# Nanobody designs against a bacterial NADPH-dependent 7-cyano-7-deazaguanine reductase

Target, NADPH-dependent 7-cyano-7-deazaguanine reductase: MLQFWPRSTRTITDRPRRSHSDMSTLETFPNPQPGRDYEIAIRCPEFTSVCPKTGLPDFGEIRITYVPDARCLELKSLKYYLIDFRNKGIFYEAVTNQILEDLVAACHPRRMTVVGDFSVRGGIATTVTATYPSAHPHRA

Starting nanobody (numbered sequentially, like the target): QVQLQESGGGLVQAGGSLRLSCAASGNAEDISNLGWYRQAPGKEREFVAAILRDGDTFYADSVKGRFTISRDNAKNTVYLQMNSLKPEDTAVYYCASVKRDYWGQGTQVTVSS

All structures, and all judgments of whether an edit raised or lowered binding, were computed rather than measured.

## Across the CDR loops

Design 1 combined S32R in CDR1 with K99R in CDR3, and predicted binding was diminished. Neither it nor the starting nanobody could be placed reliably on the target, so contacts offered no explanation. The starting sequence remained the incumbent.

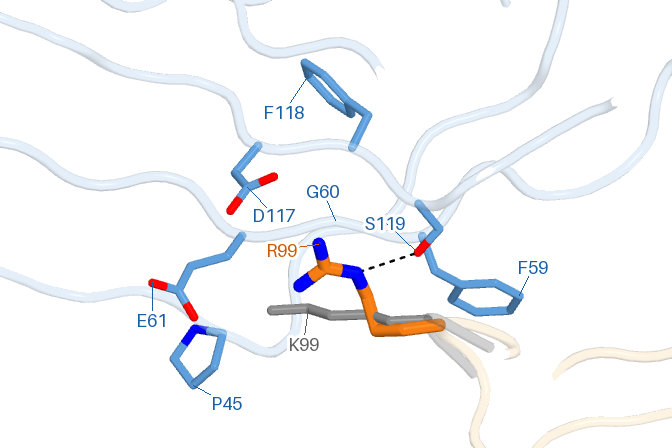
K99R near target Phe59, Glu61, Asp117 and Ser119, with the old side chain in gray, the new one in orange and target residues in blue. Each close-up shows one of several predicted models, with close polar atoms joined by dashes; the text counts only contacts that most of the models share.

In design 2, the CDR2 edits R53L and F58I weakened predicted binding. The binding mode was again uncertain, leaving the cause unclear, and both edits were dropped.

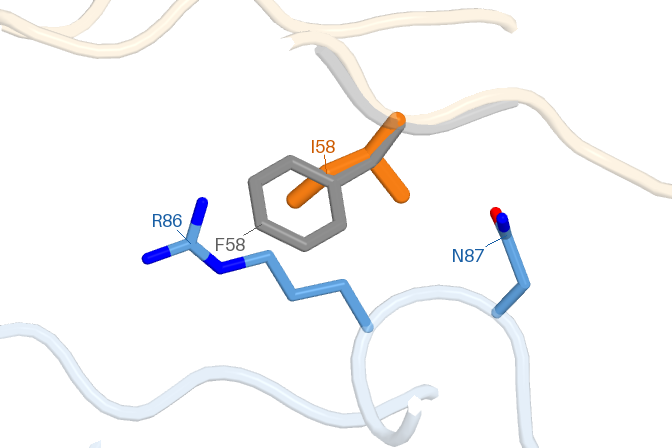
F58I near target Arg86 and Asn87, with the old binder superposed on the new pose.

Once E29D and N33I were in CDR1 (design 3), expected affinity was higher. A well-defined complex emerged, in which binder Asp29 formed a salt bridge with target Arg43 and binder Ile33 lay against target Glu46 and Phe59. Charge pairing and a nonpolar surface beside the aromatic ring may both have helped, although their effects were not separated. This design became the incumbent.

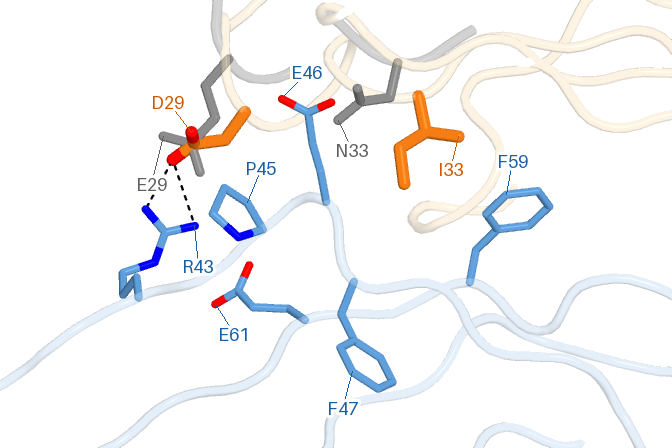
N33I and E29D with target Arg43, Glu46 and Phe59.

## CDR2 and CDR3 at the target surface

The modelled interface after L52N and F58E (design 4) was much less stable. In the incumbent, binder Leu52 had rested on target Phe59 and Arg86, while binder Phe58 covered both of these along with Thr48 and Pro57. The variant had no dependable pose, probably because polar and charged groups suited this largely nonpolar patch poorly. It was discarded.

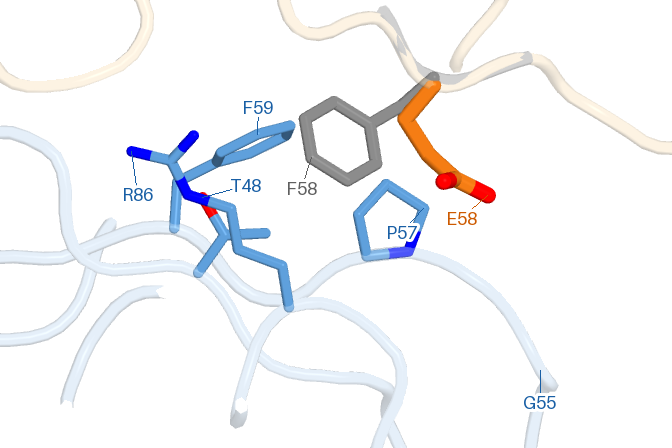
F58E near target Thr48, Pro57, Phe59 and Arg86, with the variant superposed on the earlier pose.

The K99R variant (design 5) gained predicted affinity. Binder Lys99 had paired with target Glu61 and hydrogen-bonded to the Pro45 backbone, but sat near the like-charged Arg43. Arginine instead lay against target Gly60, formed a salt bridge and a backbone hydrogen bond with Asp117, and hydrogen-bonded to Ser119. Its broad guanidinium group seemed well suited to engaging several acceptors at once. The edit, unhelpful alongside S32R in the starting sequence, was now retained.

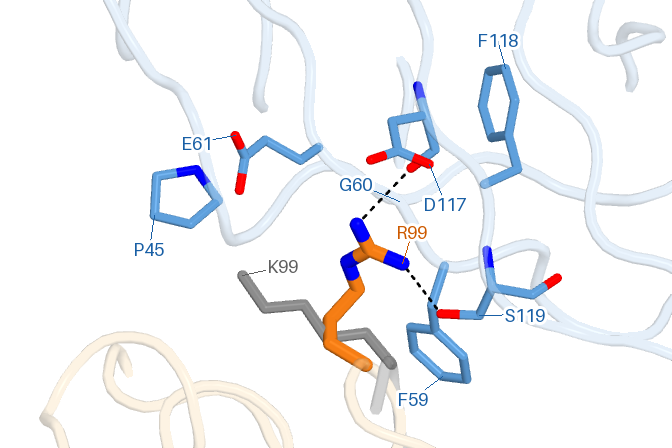
K99R with target Gly60, Glu61, Asp117 and Ser119, with the old binder superposed on the new pose.

Design 6 carried D54S and D56T in CDR2, and computed binding was diminished. Both binder aspartates had formed salt bridges with target Arg86, although Asp54 also lay near the acidic target Glu46. Ser54 hydrogen-bonded to Glu46, and Thr56 touched and hydrogen-bonded to Arg86. Losing the charge pairing, together with the packing of binder Ser32 and Ile33 on Glu46, may have outweighed the new contacts. The incumbent stood.

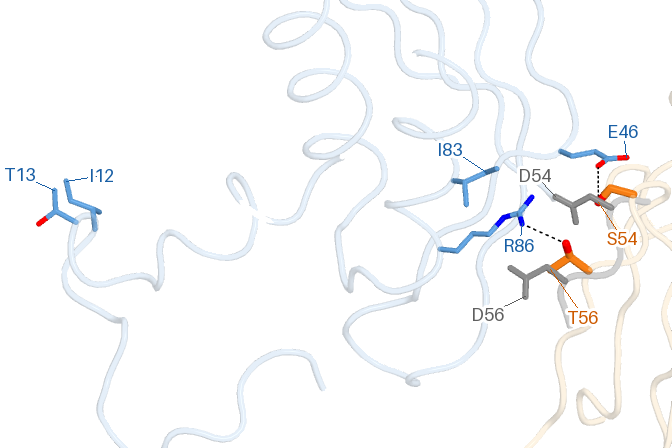
D56T and D54S with target Glu46 and Arg86.

## CDR1 beside target Pro45 and Glu46

S32R alone (design 7) improved predicted binding. Binder Ser32 had touched only target Glu46, whereas arginine extended across Pro45 as well, despite approaching the positive target Arg43. The pose shifted, bringing binder Asp54 into a backbone hydrogen bond with Glu46 and binder Asp101 against target Val120, while some other packing was lost. The gain may therefore have come partly from repositioning. Arg32 was carried forward.

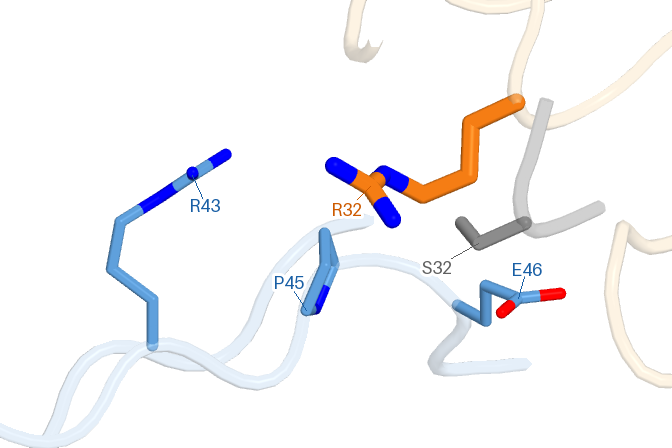
S32R with target Arg43, Pro45 and Glu46.

With R32K in the sequence (design 8), expected affinity was far lower. Binder Lys32 still touched target Glu46 but no longer Pro45, and the nanobody moved. Binder Asp29 lost its salt bridge to target Arg43, and binder Leu52 and Asp101 left target Phe59 and Val120, respectively. Positive charge alone was apparently insufficient, suggesting that arginine's reach and flat end supported the pose. Arg32 stayed.

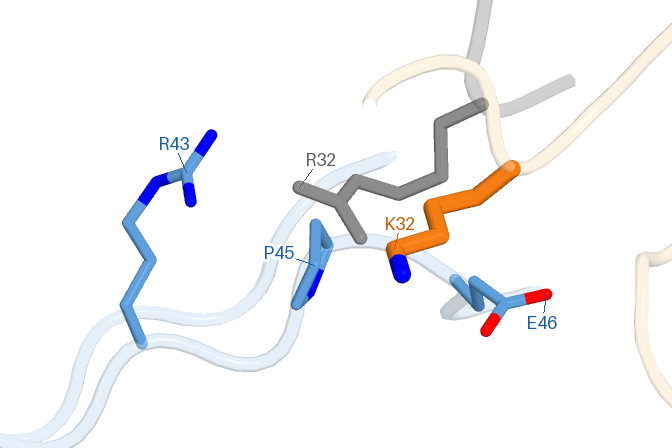
R32K with target Arg43, Pro45 and Glu46.

## Around target Phe59

The modelled interface after A50L in CDR2 (design 9) was much less stable. Binder Ala50 had sat against target Phe59, and with leucine no reliable complex was obtained. The branched side chain may have fitted poorly beside the ring, despite being nonpolar. The edit was rejected.

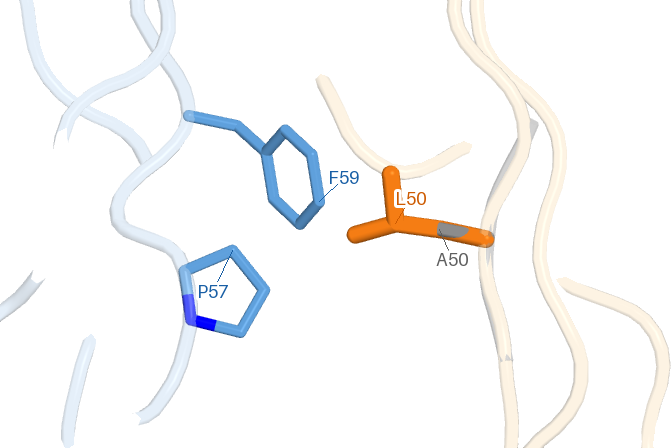
A50L near target Pro57 and Phe59, with the variant superposed on the earlier pose.

The R99W variant (design 10) lost much of its predicted affinity. Binder Arg99 had contacted target Phe59, Gly60, Asp117 and Ser119, whereas the tryptophan variant could not be placed with certainty. An indole cannot form the salt bridge to Asp117 and offers less hydrogen bonding, which plausibly explained the loss. Arg99 was kept.

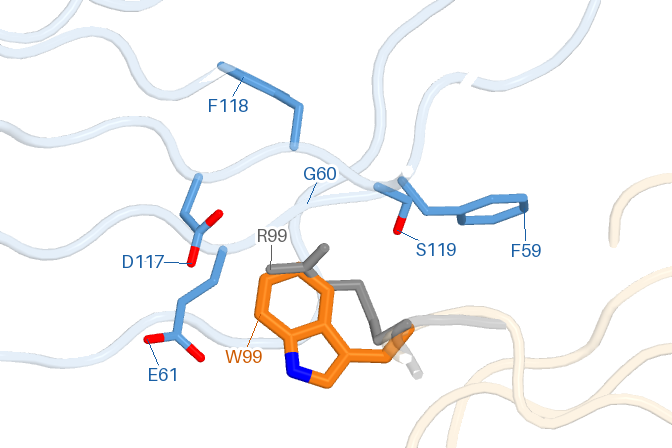
R99W near target Phe59, Gly60, Asp117 and Ser119, with the variant superposed on the earlier pose.

## CDR2 between target Glu46 and Arg86

Design 11 carried D54S alone, and computed binding was enhanced. Binder Ser54 gave up the salt bridge to target Arg86, but kept the backbone hydrogen bond to target Glu46 and replaced an unfavorable charge pairing with a further hydrogen bond. Binder Arg32 gained a salt bridge to Glu46, and binder Thr57 a backbone hydrogen bond to Arg86. Relief of repulsion probably contributed. Unlike design 6, this one had Arg32 and Asp56, and it became the incumbent.

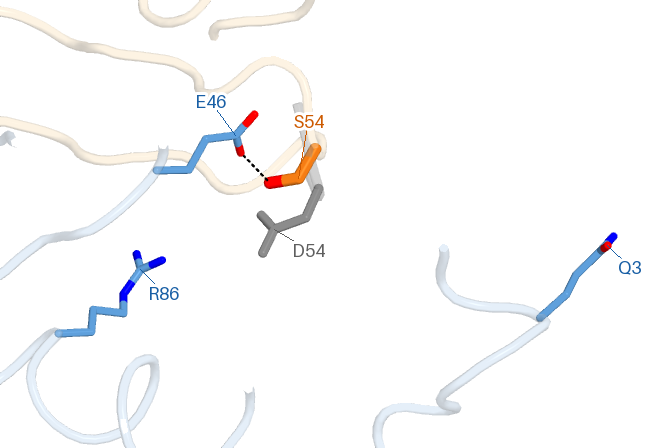
D54S with target Glu46 and Arg86.

S54N with F58L (design 12) greatly weakened predicted binding. Binder Asn54 only grazed target Glu46, without the hydrogen bonds made by serine. Binder Leu58 reached the same target residues as phenylalanine, though with a smaller surface, and binder Leu52 lost contact with target Phe59. Either edit could have been responsible, and neither was kept.

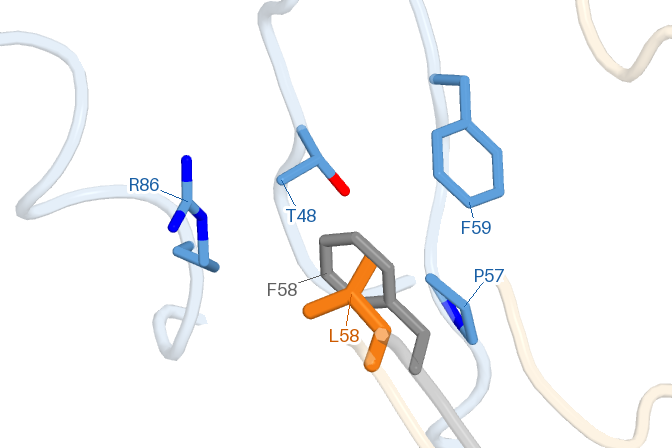
F58L with target Thr48, Pro57, Phe59 and Arg86.

Once A50F and D56N were introduced (design 13), expected affinity was lower. Binder Phe50 touched target Pro57 as well as Phe59, so a large residue could be accommodated there, but binder Arg99 lost its contact with Phe59. Binder Asn56 gave up the salt bridge to target Arg86 and made no consistent contact. The effects could not be separated, and the incumbent was unchanged.

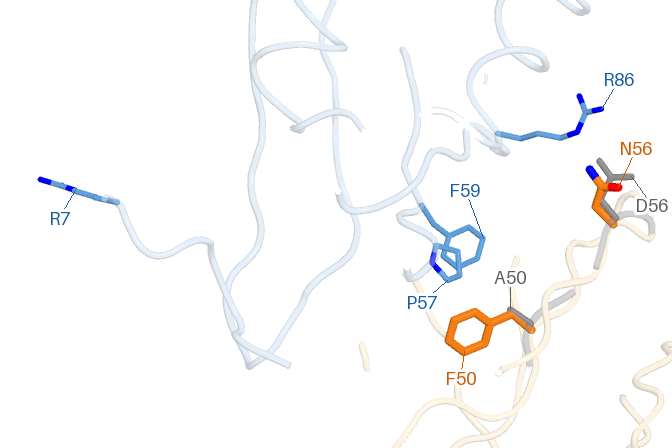
A50F and D56N with target Pro57, Phe59 and Arg86.

## Where CDR2 and CDR3 meet the target

The modelled interface after A50V and R99T (design 14) was much less stable, and no trustworthy pose remained. Threonine was presumably too short, and lacked the charge, to replace binder Arg99 at target Asp117. Valine may also have fitted target Phe59 less well than binder Ala50 had. Both edits were discarded.

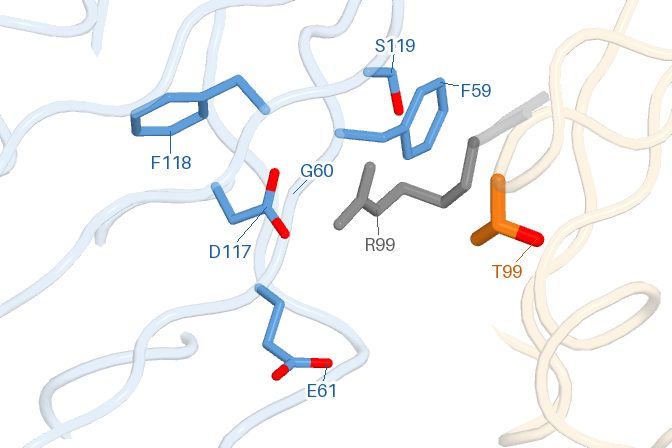
R99T near target Gly60, Asp117, Phe118 and Ser119, with the variant superposed on the earlier pose.

The D56A and V98I variant (design 15) gained predicted affinity and was retained. Binder Ile98, like valine, lay against target Phe59, and its extra carbon may have improved the fit. Binder Ala56 scarcely reached target Arg86, so that salt bridge disappeared, as did the one between binder Arg32 and target Glu46. The contacts did not explain the gain, and neither edit could be credited alone.

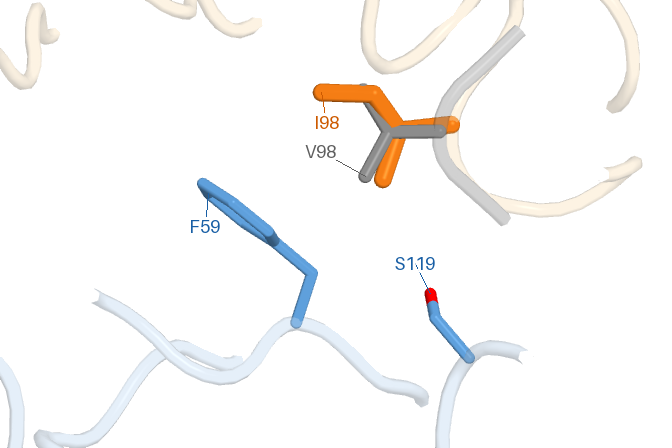
V98I with target Phe59 and Ser119.

## What the predictions favor

Design 15 was the best overall, carrying E29D, S32R, N33I, D54S, D56A, V98I and K99R. Its predicted binding far exceeded that of the starting nanobody, and its modelled interface was well defined.

Final nanobody: QVQLQESGGGLVQAGGSLRLSCAASGNADDIRILGWYRQAPGKEREFVAAILRSGATFYADSVKGRFTISRDNAKNTVYLQMNSLKPEDTAVYYCASIRRDYWGQGTQVTVSS

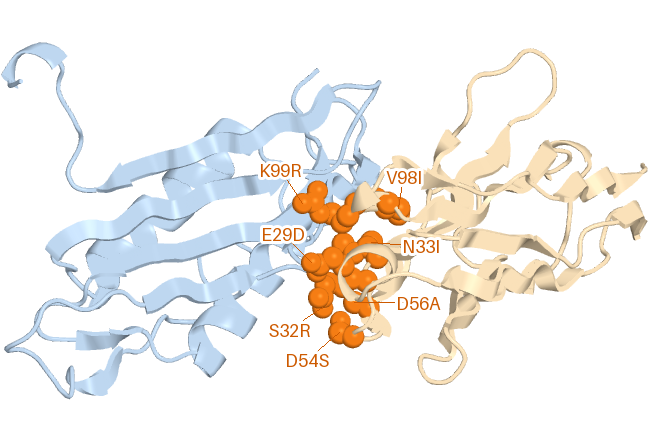
The final complex, with the target in pale blue, the binder in pale orange and side chains that differ from the start as orange spheres.

The predictions favored a nonpolar cluster around target Phe59, formed by binder Ile33, Ala50, Leu52, Phe58 and Ile98, with framework Phe47 on the adjacent target Leu56 and Pro57. Around it, they favored arginine at binder position 99 for target Asp117 and Ser119, arginine at 32 across target Pro45 and Glu46, a small neutral hydroxyl at 54 for Glu46, and aspartate at 29 opposite target Arg43. Salt bridges to target Arg86 proved dispensable in the best model.

The predictions argued against lysine at binder position 32, leucine at 50, tryptophan at 99 and, with Arg32 present, aspartate at 54. Polar residues at 52 and 58, aliphatic replacements for Phe58, asparagine at 54, valine or phenylalanine at 50 and threonine at 99 also fared poorly, but were tested only in pairs and so warrant more tentative avoidance.